A binder for this site has to meet a surface on which positive and negative side chains lie close together, mixed with polar groups and only a little hydrophobic area. Every such group it covers gives up water and needs a suitable partner in return. The target is a DNA-binding MarR family transcriptional regulator from Paenibacillus, and the binder is a three-helix miniprotein of 69 residues.

Target sequence: MPFYDLDASFGFLLGKAYRRMSQLLLLRFKPYNITPEQWTILCRLQGNDGISQKELAARADKDPPTTTRILDVLERKGYVRREMNAEDRRSFCVYSTPLGKELAEKLVPIEIQALQDAAGDIPYAQLELLKQLLLQIGRTAEQLHDSQVQDK

Starting binder sequence: MKDLKNMSEQELFDYAYEQGSKKYKDENDLEAFADFVMDRYQALGGYNADDKQAAFDRALDLAVEEFNR

The predicted pose of the binder on its target:
């Protein structure tokens, strides 16, 4: 009897696909001296100037200390700036600089092309279905986790 | 590797960066490696892990295996 086949597990396949996509993206971002993790923060900030640092961390699915370090890096690179929140002095509001917005505009088509290249000949409708399935799996996993943490 | 469970996020990142420097020389690659380690650390529980040292060591091992540069 064969042992459990990880190559048939969608959980294992999800992790594998994520890691390989991350490596491709890193390769294509290399001329711009930005990491995929830094890009996630910069990308989530676009269109949301003035958002609190805490809300940005949540939207990027990153813990607050990591978000702070990445924002320090992006600020040193001139892509973001922060201002103390007038209504909550423990928090900062985050803004893209013109340079950060310009970089984001250049990186979006690079990410889109990397995704398209990886998708190859997969029909558009199947990619749309894949996105819906990923969202559903993620939401269900989060709900199950939250209910197990809340059980008393 | 000593007393990682009391290190701040920046200190853990710096340690991961130093570990990556044994294999990579390009600064962008090193920064990306260390960012990847911290992403894996968060996925393993991060600061909420029962054993932060074990979680970080695991994150580092995963990064070494997966970061093909």

The structures and binding outcomes described here are all computed predictions, and none is a measurement. Each design applies its edits to the parent, meaning the best binder found up to that point. Edits always refer to binder residues.

N28Y versus the parent: weaker predicted binding. In helix 2, the binder's N28 rests against target N33 and hydrogen bonds to the backbone of target I34. With tyrosine there, no reliable bound arrangement emerges, so what the ring does in place of the amide is unknown. The starting sequence remains the parent.

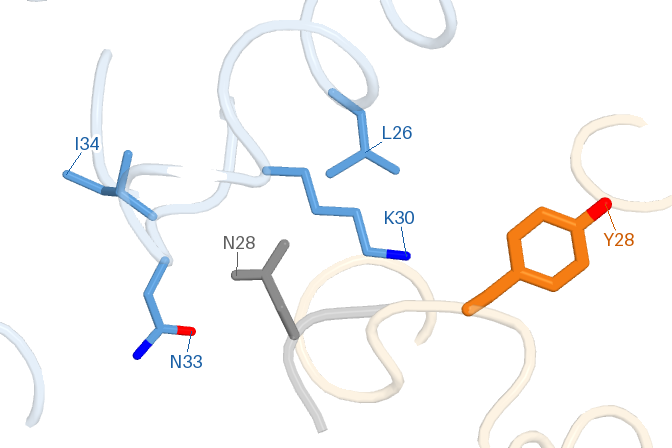
N28Y laid onto the parent's pose beside target L26, K30, N33 and I34, with the old side chain gray, the new one orange and target residues blue. Here and below, any dashes link polar atoms that lie close in one sampled model; some don't hold up in repeat predictions, and the text doesn't count them.

Following E9Y and Y47E, the binder is predicted to bind more weakly. E9, in helix 1, lies against target P65, hydrogen bonds to target T66 and forms a salt bridge with target R69, whereas the binder's loop residue Y47 has no consistent contact. The variant cannot be placed with confidence. Losing the E9 carboxylate is a plausible cause, although the edits are not separated, and both are dropped.

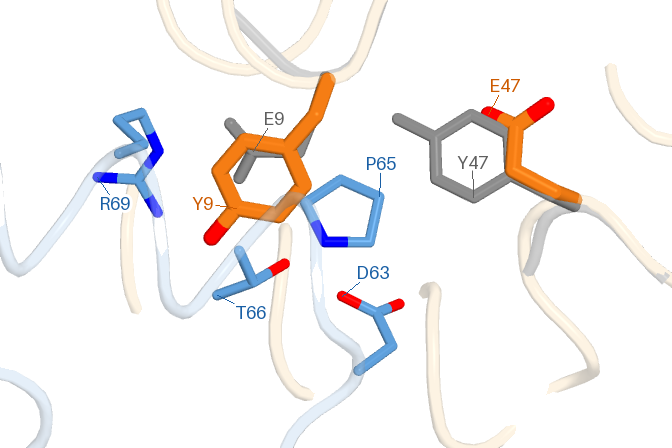
E9Y and Y47E laid onto the parent's pose, with target D63, P65, T66 and R69.

With D39S included, the binder is expected to underperform the parent. D39, in helix 2, hydrogen bonds to target Y18 but also sits against the like-charged target E37. Serine would remove that repulsion, yet the design has no dependable pose, and the contacts leave the loss unexplained. The parent is unchanged.

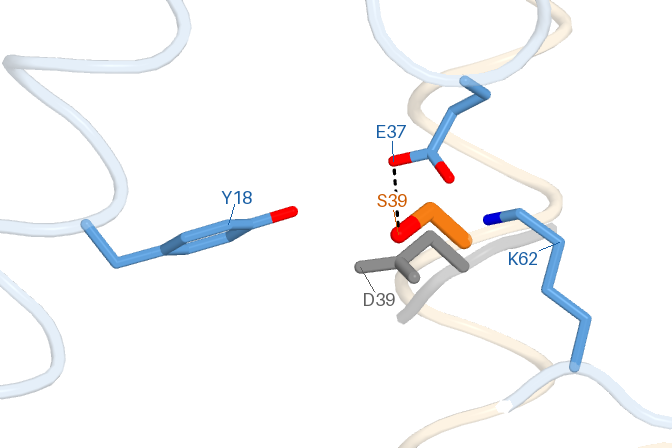
D39S with target Y18, E37 and K62.

For the variant carrying Q42R and E66Y, predicted affinity decreases relative to the parent. Q42, in helix 2, hydrogen bonds to the backbone of the target loop at D61 and D63, and E66, in helix 3, pairs with target R19. Both polar interactions are put at risk, and the variant's placement is uncertain. Neither edit can be blamed alone, and neither is kept.

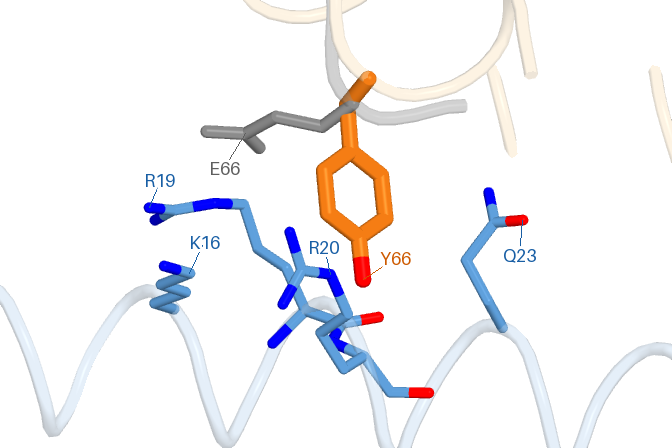
E66Y with target K16, R19, R20 and Q23.

The Q42K variant is modelled as engaging the target less strongly than the parent does. Besides bonding to the loop backbone, the original glutamine fits against target K62 and D63, while lysine yields no well-defined complex. An amide can both donate and accept hydrogen bonds, which may suit this loop better than a positive group that only donates. Q42 stays.

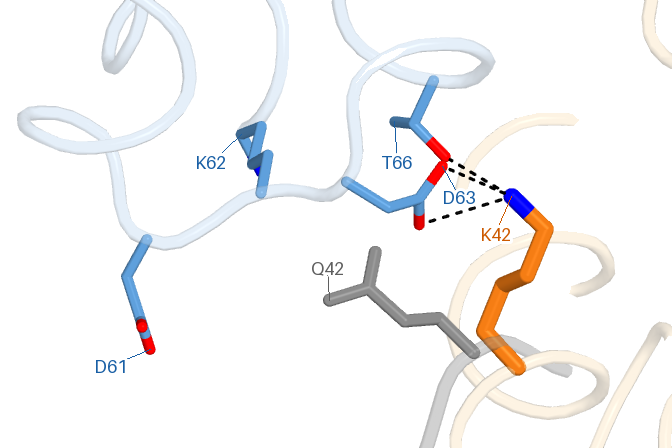
Q42K with target D61, K62, D63 and T66.

R40E versus the parent: stronger predicted binding. This helix 2 position is peripheral, with arginine only grazing target Y18 and glutamate grazing target Y18 and R19. Reversing the charge near R19 probably improves the local electrostatics. Elsewhere, binder D39 gains a salt bridge with target K62, and binder D35 gains a hydrogen bond to target Q38 while also coming near the negative target E37. R40E is carried forward.

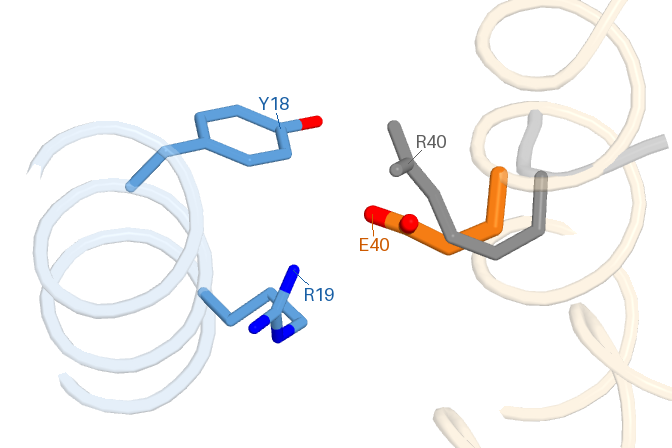
R40E with target Y18 and R19.

Following F13Q and F67N, predicted binding is much weaker. F13, in helix 1, lies against target R69, and F67, in helix 3, against target Q23 and L26. Two broad nonpolar rings become smaller polar amides, and no credible pose results. Lost packing could account for this, as could a less stable binder fold, and the share of each edit is unknown. Both phenylalanines stay.

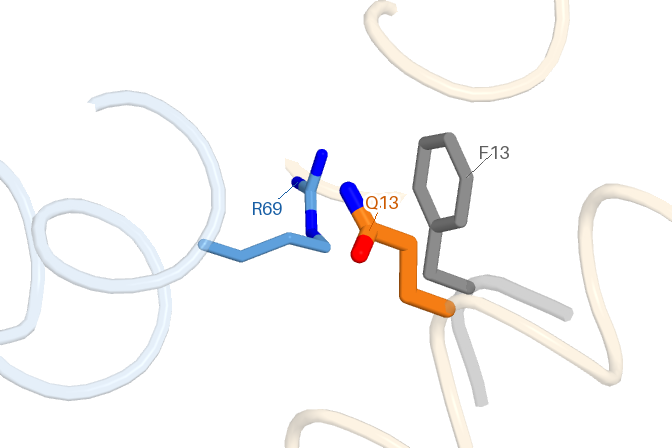
F13Q laid onto the parent's pose beside target R69.

With A32L and D35E included, the binder is expected to fall far short of the parent. In helix 2, A32 touches target L26, while D35 hydrogen bonds to target T35 and Q38 and forms a salt bridge with target R69. The variant has no settled binding mode. Both edits enlarge a side chain, suggesting that this stretch has little spare room, and the pair is discarded.

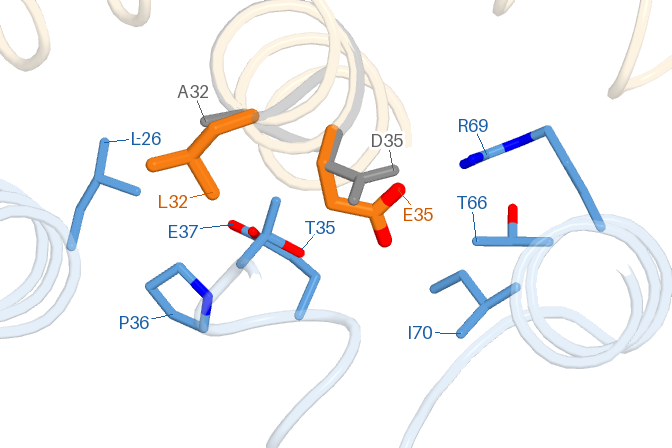
A32L and D35E laid onto the parent's pose, with target L26, T35, E37 and R69 among the residues drawn.

For the variant carrying N28Y and D39S, predicted affinity increases relative to the parent. Binder N28 contacts only target N33 in this parent, whereas Y28 spreads across target L26, K30, N33, I34 and T35 and hydrogen bonds to the backbone of L26 and I34. Binder S39 gives up the salt bridge with target K62 but keeps the bond to target Y18, and it replaces repulsion from target E37 with a hydrogen bond.

Each edit loses when made alone on the starting sequence, so the gain appears to depend on their combination, on R40E, or on both. The two edits join R40E in the parent.

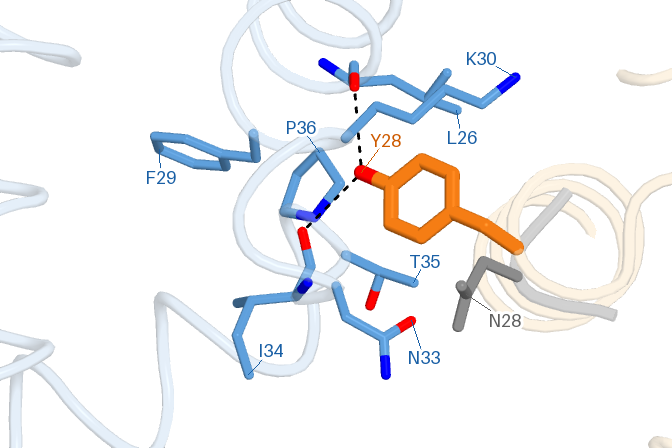
N28Y with target L26, F29, K30 and N33 through P36.

The Y28E variant is predicted to engage the target far less strongly than the parent does. Glutamate retains only the contact with target N33, losing both backbone hydrogen bonds and the rest of the ring's packing. Binder E31 also loses contact with target T35. In this background the patch seems to reward a broad ring more than a negative charge, despite the nearby target K30. Y28 is retained.

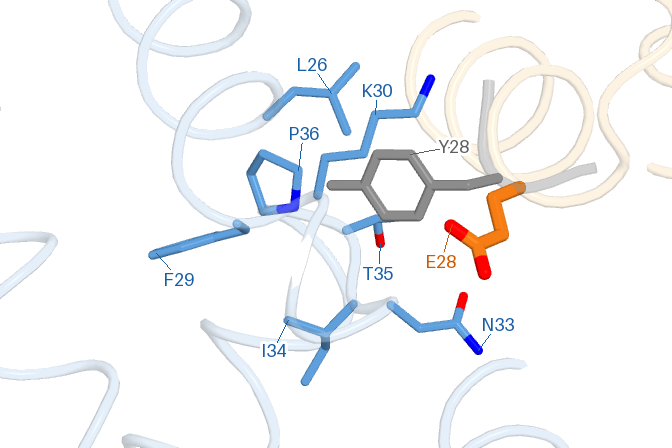
Y28E with target L26, F29, K30 and N33 through P36.

D35Q versus the parent: much weaker predicted binding. The aspartate links target T35, Q38 and R69, and with glutamine the complex is no longer reliably defined. Glutamine is longer and cannot form the salt bridge. Since the earlier design containing D35E also loses heavily, length may matter as well as charge, although A32L clouds that comparison. D35 stays.

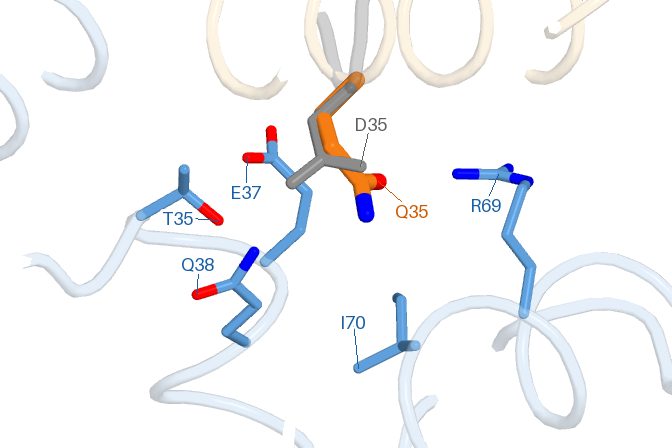
D35Q with target T35, E37, Q38, R69 and I70.

Following D29I, the binder is predicted to bind more strongly. D29, in helix 2, forms a salt bridge with target K30, whereas isoleucine merely brushes target L26, so the contacts do not explain the gain. A nonpolar neighbor may suit the binder's Y28 ring, but that is conjecture. D29I is carried forward.

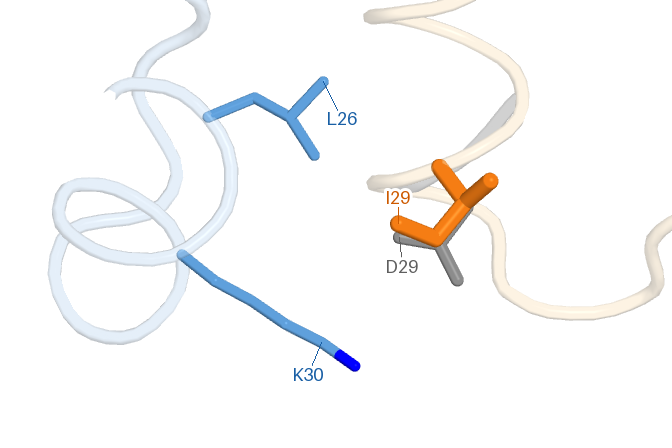
D29I with target L26 and K30.

With E40F and Q42R included, the binder is expected to underperform the parent by a wide margin. The edits remove the negative charge near target R19 and the amide that bonds to the backbone of target D61 and D63, and no trustworthy pose remains. This agrees with the earlier losses involving a positive residue at binder position 42, though E40F may contribute too. Neither is kept.

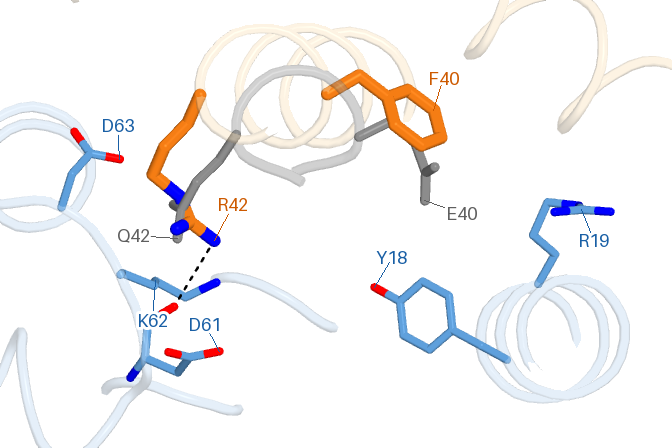
E40F and Q42R with target Y18, R19, D61, K62 and D63.

For the variant carrying D35R and F36D, predicted affinity falls sharply relative to the parent. D35R puts a positive charge where the parent pairs with target R69. F36D, its neighbor in helix 2, removes a ring that lies against target R19 and S22. Either change could be costly, and the uncertain structure cannot distinguish them. The parent stands.

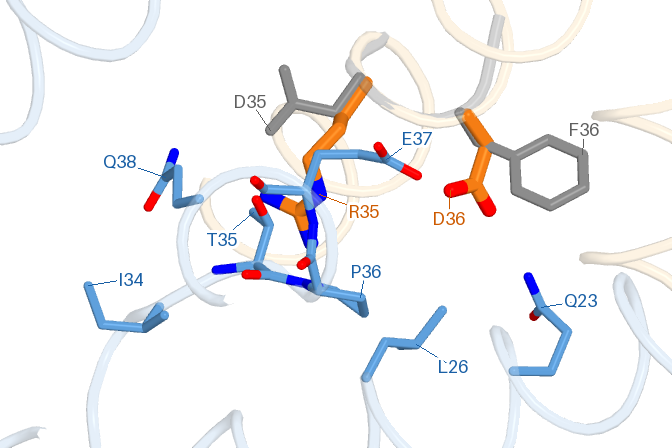
D35R and F36D laid onto the parent's pose, with target Q23, L26 and I34 through Q38.

The variant with Y28D and Y47E is modelled as engaging the target far less strongly than the parent does. Binder Y47 only skims target D63, while Y28 makes extensive contacts from target L26 to T35. The new side chains cannot be located with confidence. The resemblance to Y28E points to the lost ring at position 28, without clearing Y47E, and both edits are dropped.

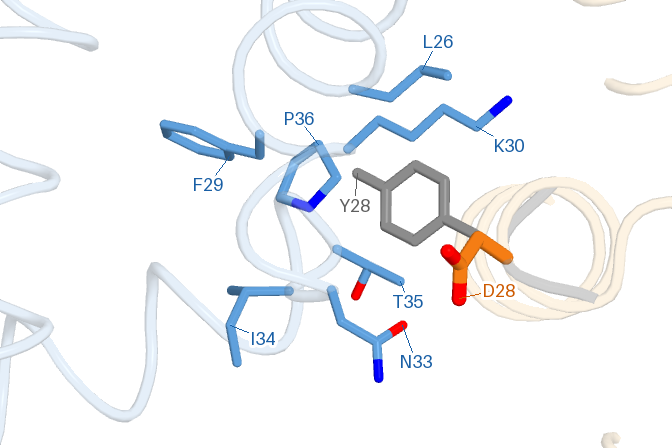
Y28D laid onto the parent's pose, with target L26, F29, K30 and N33 through P36.

Q10N versus the parent: much weaker predicted binding. Q10, in helix 1, rests against target R69, which the shorter asparagine hardly reaches. The adjacent binder E9 also loses its packing and salt bridge with that arginine and ends up near the negative target D63. Removing one methylene group thus appears to disturb a neighbor's interactions as well. Q10 stays.

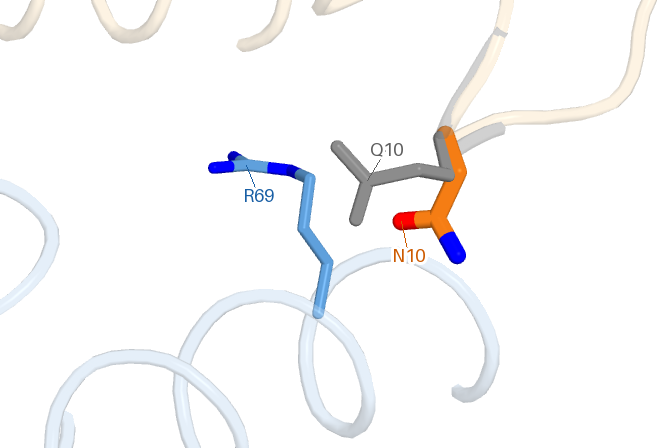
Q10N with target R69.

Following E40L, the binder is predicted to bind more weakly. Leucine packs against target R19, which glutamate only grazes, but binder E66 loses contact with target Q23, and the binder's own R69 with target R20. Glutamate outperforms both arginine and leucine here, suggesting that complementary charge is worth more than direct packing at this edge. E40 is retained.

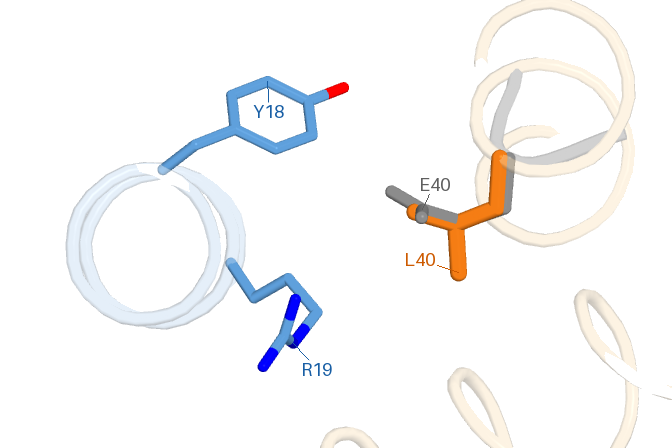
E40L with target Y18 and R19.

With F36Y and Q42S included, the binder is expected to fall well behind the parent. Y36 still lies against target R19 but no longer against target S22. S42 hydrogen bonds to target D63, yet lacks the glutamine's backbone bonds and its packing on the loop. Serine is probably too short, and the added hydroxyl at position 36 may fit poorly, but the effects are not separated. Both edits are discarded.

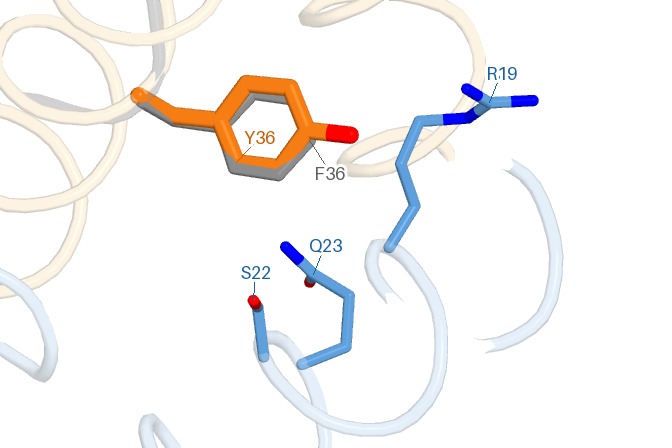
F36Y with target R19, S22 and Q23.

The best design overall carries N28Y, D29I, D39S and R40E. It has a confidently modelled interface and is predicted to bind far more strongly than the starting binder.

Final binder sequence: MKDLKNMSEQELFDYAYEQGSKKYKDEYILEAFADFVMSEYQALGGYNADDKQAAFDRALDLAVEEFNR

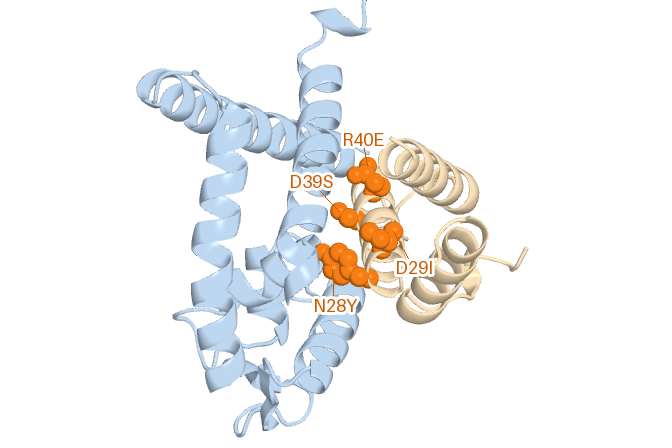
The whole final complex, with the target pale blue, the binder pale orange and the side chains that differ from the start as orange spheres.

The predictions favor an interface carried by binder helix 2. They call for a tyrosine at position 28 that covers the target surface around L26 and I34 and bonds to its backbone, a short acid at 35 between target T35 and R69, and a glutamine at 42 that reaches the backbone of the target's D61 to D63 loop. Serine at 39 offers a neutral hydroxyl beside target Y18 and E37, although the gain from S39 and Y28 appears only when they are introduced together with E40 present. At the margins, glutamate is favored at 40, near target R19, and isoleucine over aspartate at 29, with target K30 paired to binder D26 in the final model.

On the flanks, the favored design holds target R69 with E9, Q10 and F13, pairs E66 with target R19 and R20, and sets F67 against target Q23 and L26. It also keeps a small A32, an aromatic F36, and an untested E31 that bonds to target Q38 and K77. Support for binder positions 9, 13, 32, 36, 66 and 67 comes only from paired edits. The predictions argue against an acid at 28, a longer or uncharged residue at 35, a positive charge at 40 or 42, a shorter amide at 10, and polar replacements for the interface phenylalanines.